# Reading the interface of a minibinder for a DUF86 protein

The target is a DUF86 domain-containing protein from Bacillales.

Target sequence: MYFVDRKRIEQVLTYMEEVTQYIESEPLLTDKKSGLALERAVAVLIESIIDVGNQLIDGFIMRDPGGYEDIIDILEDETVITGQECVELKRIIQLRKTLAYEYTTIDHQQLYQTVTEQLKGVKHFPQAVRVYLKNELGVITAFLPEEQ

Starting binder sequence: SAVRRETLQMLLDIAEEFGVDASRLKRVVRNASMPVARMLRMRVRRLKRRIEEDLEEGEAAGEGEEEQRERRAMIKHRLPIAFAIMIRAAQRA

Every structure and binding effect described here is a computed prediction rather than a measurement.

## The C-terminal end of helix 4

Is the effect of binder Arg88 to Trp on affinity enhancing, neutral or detrimental?

Prediction: Detrimental. Arg88 forms a salt bridge with target Glu136 and lies against Val139 and Ile140. With tryptophan, the binder cannot be placed reliably. Arginine's charged tip and flexible stem probably suit this partly acidic, partly nonpolar patch. The starting design remains the running best.

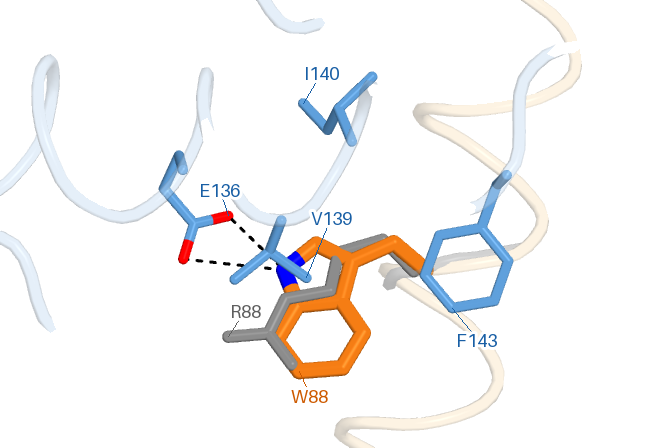
Binder Arg88 (gray) to Trp (orange), with target Glu136, Val139, Ile140 and Phe143 in blue. These views use one predicted model apiece and draw its polar contacts as dashes; the text goes by what most predictions agree on, which may be fewer bonds.

Would Arg92 to Tyr strengthen how the binder grips the target?

Prediction: No, it weakens the grip. Arg92 pairs with target Glu78 and Glu136 and hydrogen-bonds to the Glu78 backbone. The variant's binding position is uncertain, and this step alone cannot separate lost charge from added ring bulk.

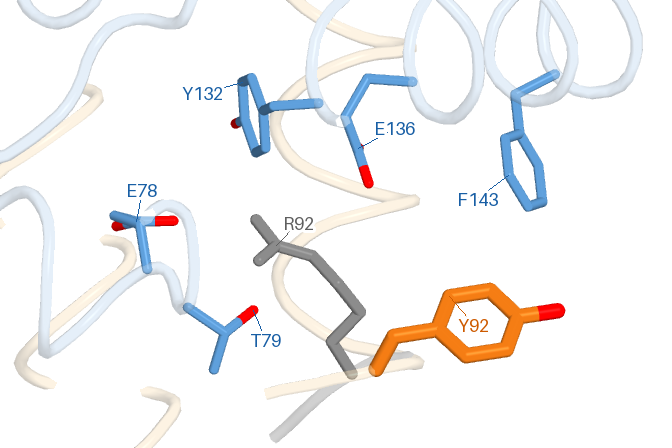
Arg92 to Tyr, with target Glu78, Thr79, Tyr132 and Glu136.

## Around the target's N-terminus and residues 57 to 64

Does Met42 to Tyr, in binder helix 3, strengthen the hold on the target?

Prediction: No, binding gets weaker. Methionine rests against target Arg63, whereas tyrosine finds no lasting partner. A rigid ring may follow this loop less easily than a flexible chain.

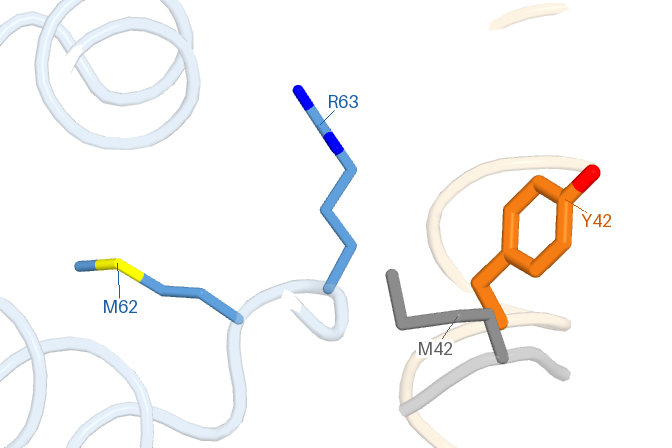
Met42 to Tyr, with target Met62 and Arg63.

How would you classify Arg78 to Ile in binder helix 4: enhancing, neutral or detrimental?

Prediction: Neutral. Contact shifts from target Phe3 to Met1, and binder Arg46 loses its packing against target Ile57. The changes may roughly cancel, and the substitution is not kept.

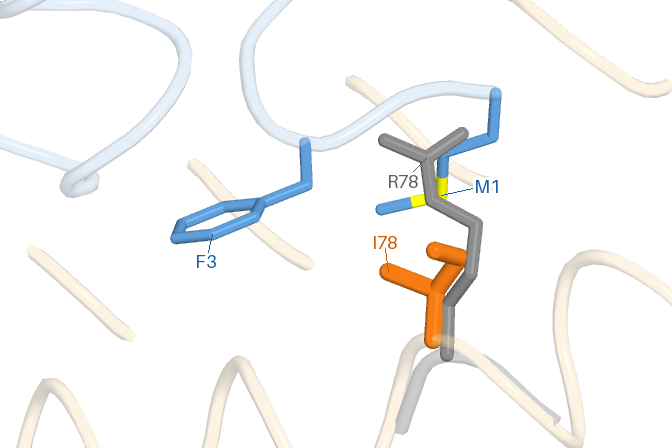
Arg78 to Ile, with target Met1 and Phe3.

Would Ile85 to Ser, also in helix 4, tighten the binder's grip?

Prediction: No, it weakens the grip greatly. Ile85 nestles among target Phe3, Phe60 and Ile140, and the serine variant has no dependable docking arrangement. Small, polar serine probably leaves this hydrophobic cluster unfilled.

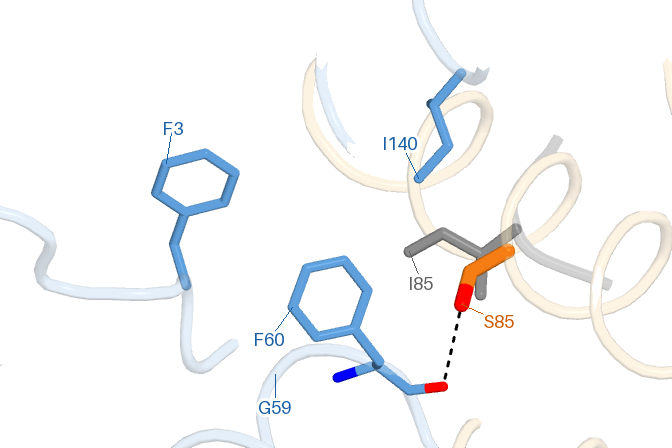
Ile85 to Ser, with target Phe3, Phe60 and Ile140.

Does Arg46 to Asp, in helix 3, help the binder hold on?

Prediction: No, binding gets far weaker. Arg46 forms salt bridges with target Asp58 and Asp64 and hydrogen-bonds to the backbones of Ile57 and Met62. No trustworthy complex emerges with aspartate, which likely repels the target's acids and cannot donate those hydrogen bonds.

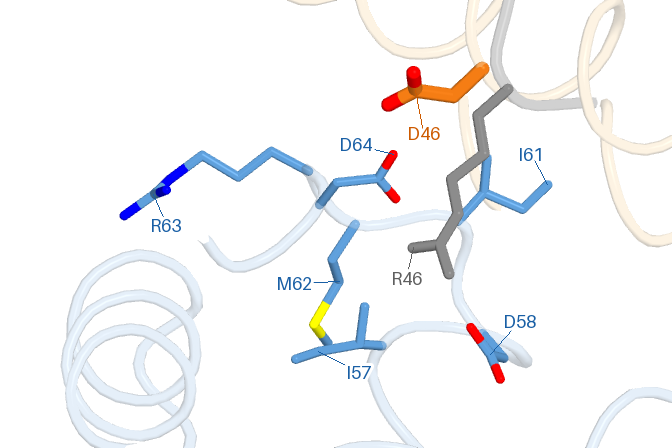
Arg46 to Asp, with target Ile57, Asp58, Met62 and Asp64.

## Beside target Phe143 and Phe3

Is Arg24 to Met, in binder helix 2, enhancing, neutral or detrimental?

Prediction: Neutral. Arginine's hydrogen bond to the backbone of target Phe143 gives way to a glancing contact with that residue, suggesting that the bond contributes little. Arg24 stays.

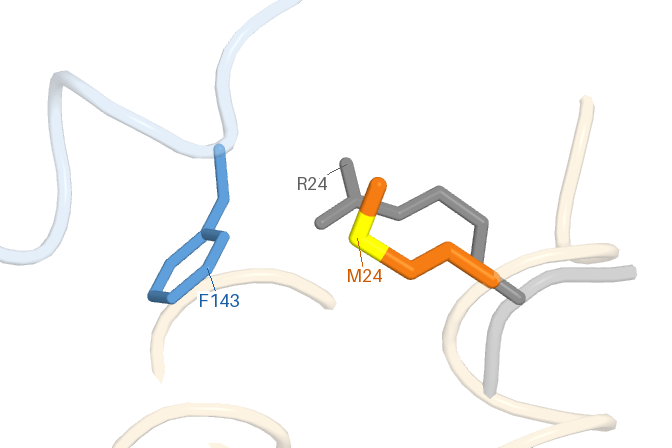
Arg24 to Met, with target Phe143.

Would Arg78 to Asp strengthen the binder's grip?

Prediction: No, binding stays roughly where it was. Arginine leans on target Phe3, while aspartate only grazes Tyr2. With basic, nonpolar and acidic residues faring alike, this position seems permissive. The running best is unchanged.

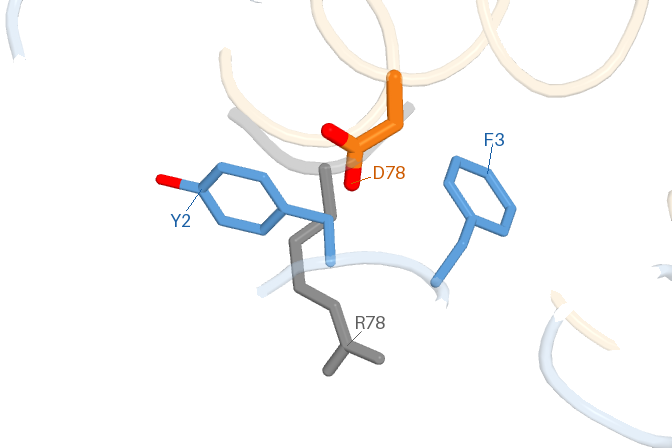
Arg78 to Asp, with target Tyr2 and Phe3.

## The binding face of helix 3

Does Arg43 to Val strengthen how the binder holds the target?

Prediction: No, binding gets much weaker. Arg43 hydrogen-bonds to the backbones of target Phe60 and Ile61 and forms a salt bridge with Glu78. The variant cannot be docked with any certainty, plausibly because short, nonpolar valine supplies none of these bonds.

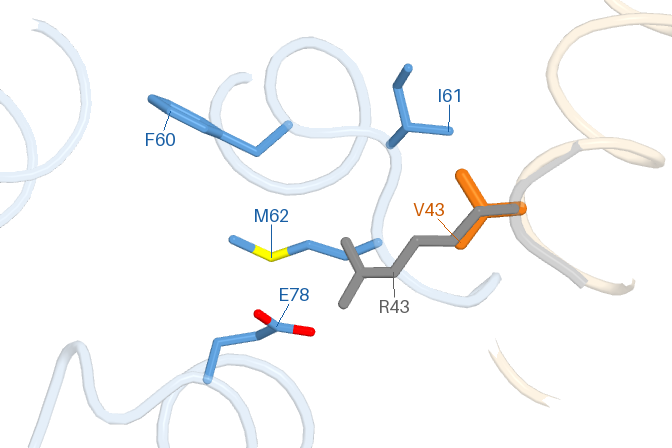
Arg43 to Val, overlaid on the earlier design's pose, with target Phe60, Ile61, Met62 and Glu78.

Is the effect of binder Arg50 to Met enhancing, neutral or detrimental?

Prediction: Enhancing. Arg50 has no consistent target partner, and methionine lightly brushes target Asp58 and Ile61. A nonpolar chain may sit more comfortably near Ile61, though such faint contacts do not fully explain the gain. Met50 enters the running best.

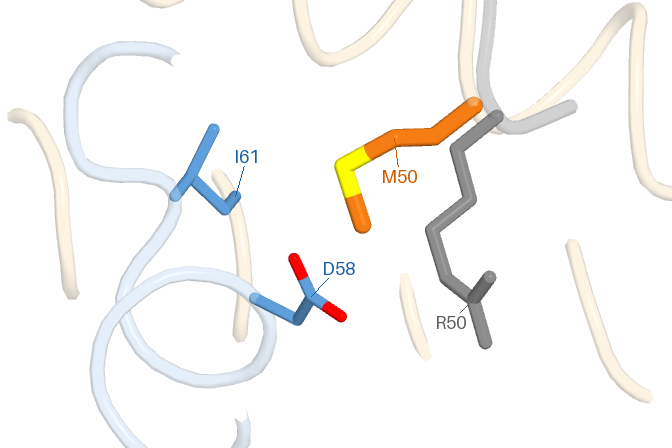
Arg50 to Met, with target Asp58 and Ile61.

## Along helix 4

Would Ala84 to Tyr give the binder a firmer grip?

Prediction: No, it weakens the grip. Alanine sits against target Phe143, and tyrosine reaches Val139 and Ile140 as well. However, binder Ile87 and Arg88 lose contact with target Phe143, and binder Arg92 loses its hydrogen bond to the target's Glu78 backbone. The ring appears to displace its neighbours, and Ala84 stays.

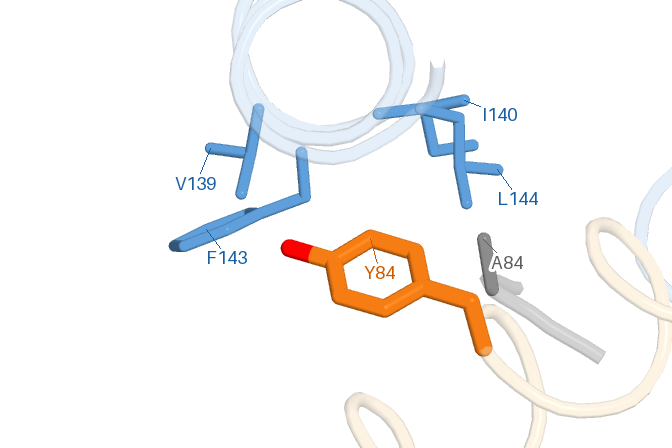
Ala84 to Tyr, with target Val139, Ile140, Phe143 and Leu144.

Does Met86 to Leu improve the binder's hold?

Prediction: Yes, it strengthens binding. Both side chains meet target Ile61, and binder Gln91 gains a contact with target Phe143. Leucine, also hydrophobic but less flexible, may give up less freedom on binding. Leu86 joins Met50 in the running best.

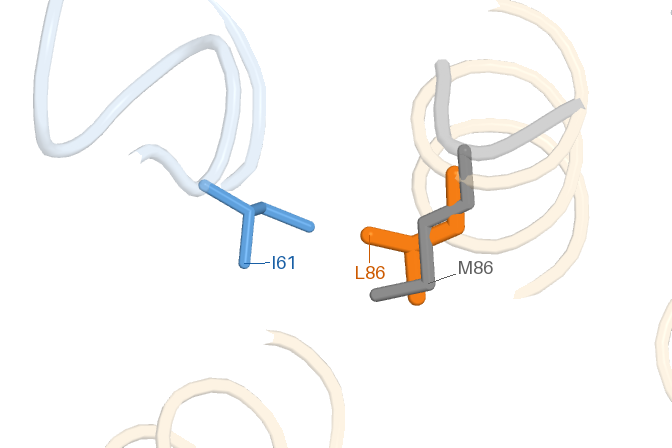
Met86 to Leu, with target Ile61.

How would you classify binder Arg92 to Trp: enhancing, neutral or detrimental?

Prediction: Detrimental. Arginine's salt bridge and backbone hydrogen bond with target Glu78 disappear, as does its contact with Glu136, and tryptophan merely skims Thr79. Like tyrosine, it may be too bulky here, and it is not kept.

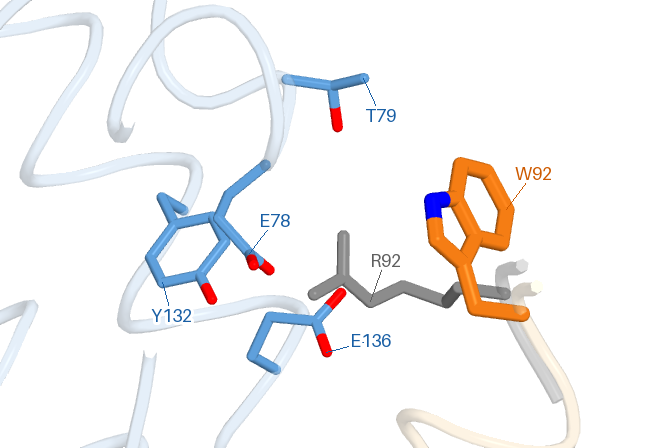
Arg92 to Trp, with target Glu78, Thr79, Tyr132 and Glu136.

Would Ile87 to Val strengthen how the binder grips the target?

Prediction: No, binding is about the same. Valine is one carbon smaller but still reaches target Phe143, so that carbon seems dispensable. The running best retains Ile87.

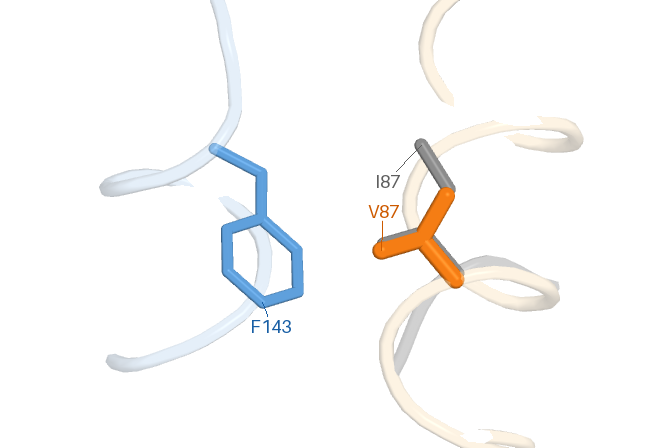
Ile87 to Val, with target Phe143.

## Polar positions across the helices

Does Arg46 to Lys strengthen the binder's hold on the target?

Prediction: Yes, it strengthens binding. Lysine preserves the salt bridges to target Asp58 and Asp64 and the hydrogen bonds to the Ile57 and Met62 backbones. Its packing shifts from target Ile57 and Asp58 to Ile61, which binder Leu47 stops touching. Taken with the aspartate step, this suggests that the site needs positive charge and may fit lysine's compact tip better. Lys46 is carried forward.

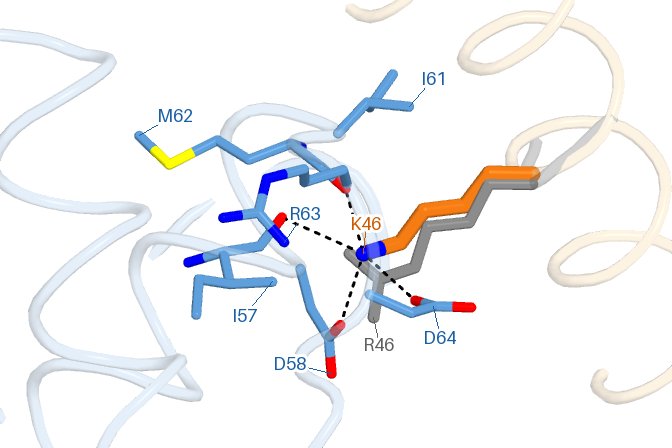
Arg46 to Lys, with target Ile57, Asp58, Ile61, Met62 and Asp64.

Is Asn31 to Arg, in binder helix 2, enhancing, neutral or detrimental?

Prediction: Neutral. Neither residue makes lasting contact with the target, so the added charge presumably has nothing to pair with across the interface. Asn31 stays.

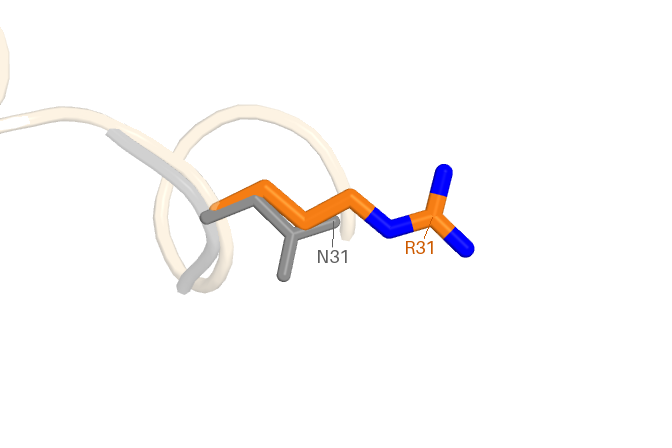
Asn31 to Arg, with no target residue near enough to draw.

Would Arg92 to Thr, in helix 4, tighten the binder's grip?

Prediction: No, binding stays roughly level. In the running best, Arg92 makes a salt bridge and a backbone hydrogen bond with target Glu78, plus a hydrogen bond to Thr79. Threonine keeps no stable target contact, yet little changes. The aromatic substitutions therefore probably suffer more from bulk than from lost charge, although each is made in a different version of the binder. Arg92 is retained.

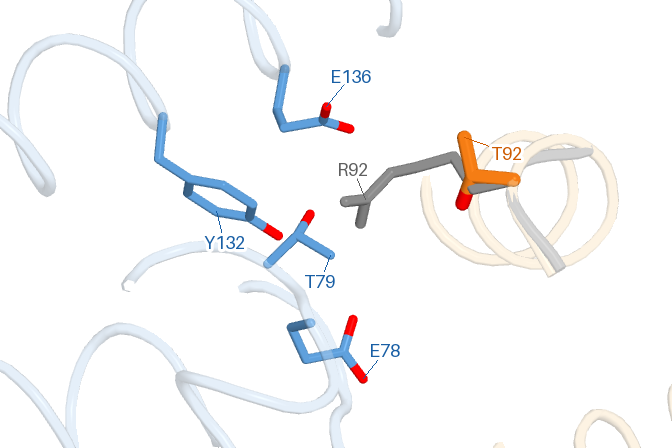
Arg92 to Thr, with target Glu78, Thr79, Tyr132 and Glu136.

## The whole interface

The best design overall combines Arg50 to Met, Met86 to Leu and Arg46 to Lys, and is predicted to bind far better than the start, with a confidently modelled interface. In this complex, binder Met50 lies against target Tyr2.

Final binder sequence: SAVRRETLQMLLDIAEEFGVDASRLKRVVRNASMPVARMLRMRVRKLKRMIEEDLEEGEAAGEGEEEQRERRAMIKHRLPIAFAILIRAAQRA

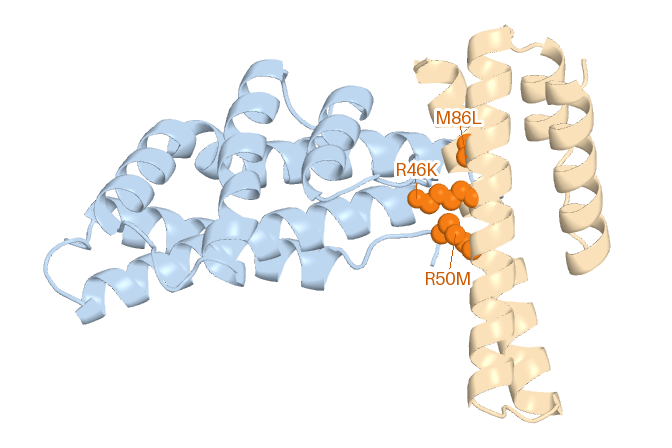
The final complex, with the target pale blue, the binder pale orange and the side chains that differ from the start as orange spheres.

On binder helix 3, the predictions favor long, positively charged side chains that can reach both acids and backbone oxygens. Arg43 serves target Glu78 and the Ile61 backbone, while position 46, preferably lysine, serves target Asp58 and Asp64. At binder position 50, methionine is favored over arginine.

On helix 4, they favor well-sized hydrophobic residues: Ile85 against target Phe60, Ile61 and Ile140, Leu86 against target Ile61, and small Ala84 with isoleucine or valine at 87 beside target Phe143. Binder Arg88 links this nonpolar patch to target Glu136. Binder positions 24, 31 and 78 tolerate the substitutions tried, and 92 accepts threonine.

Above all, the predictions argue against a short nonpolar residue at binder position 43, an acid at 46 or a small polar residue at 85. They also disfavor the large aromatics tried at 42, 84, 88 and 92, even where a ring reaches more of the target.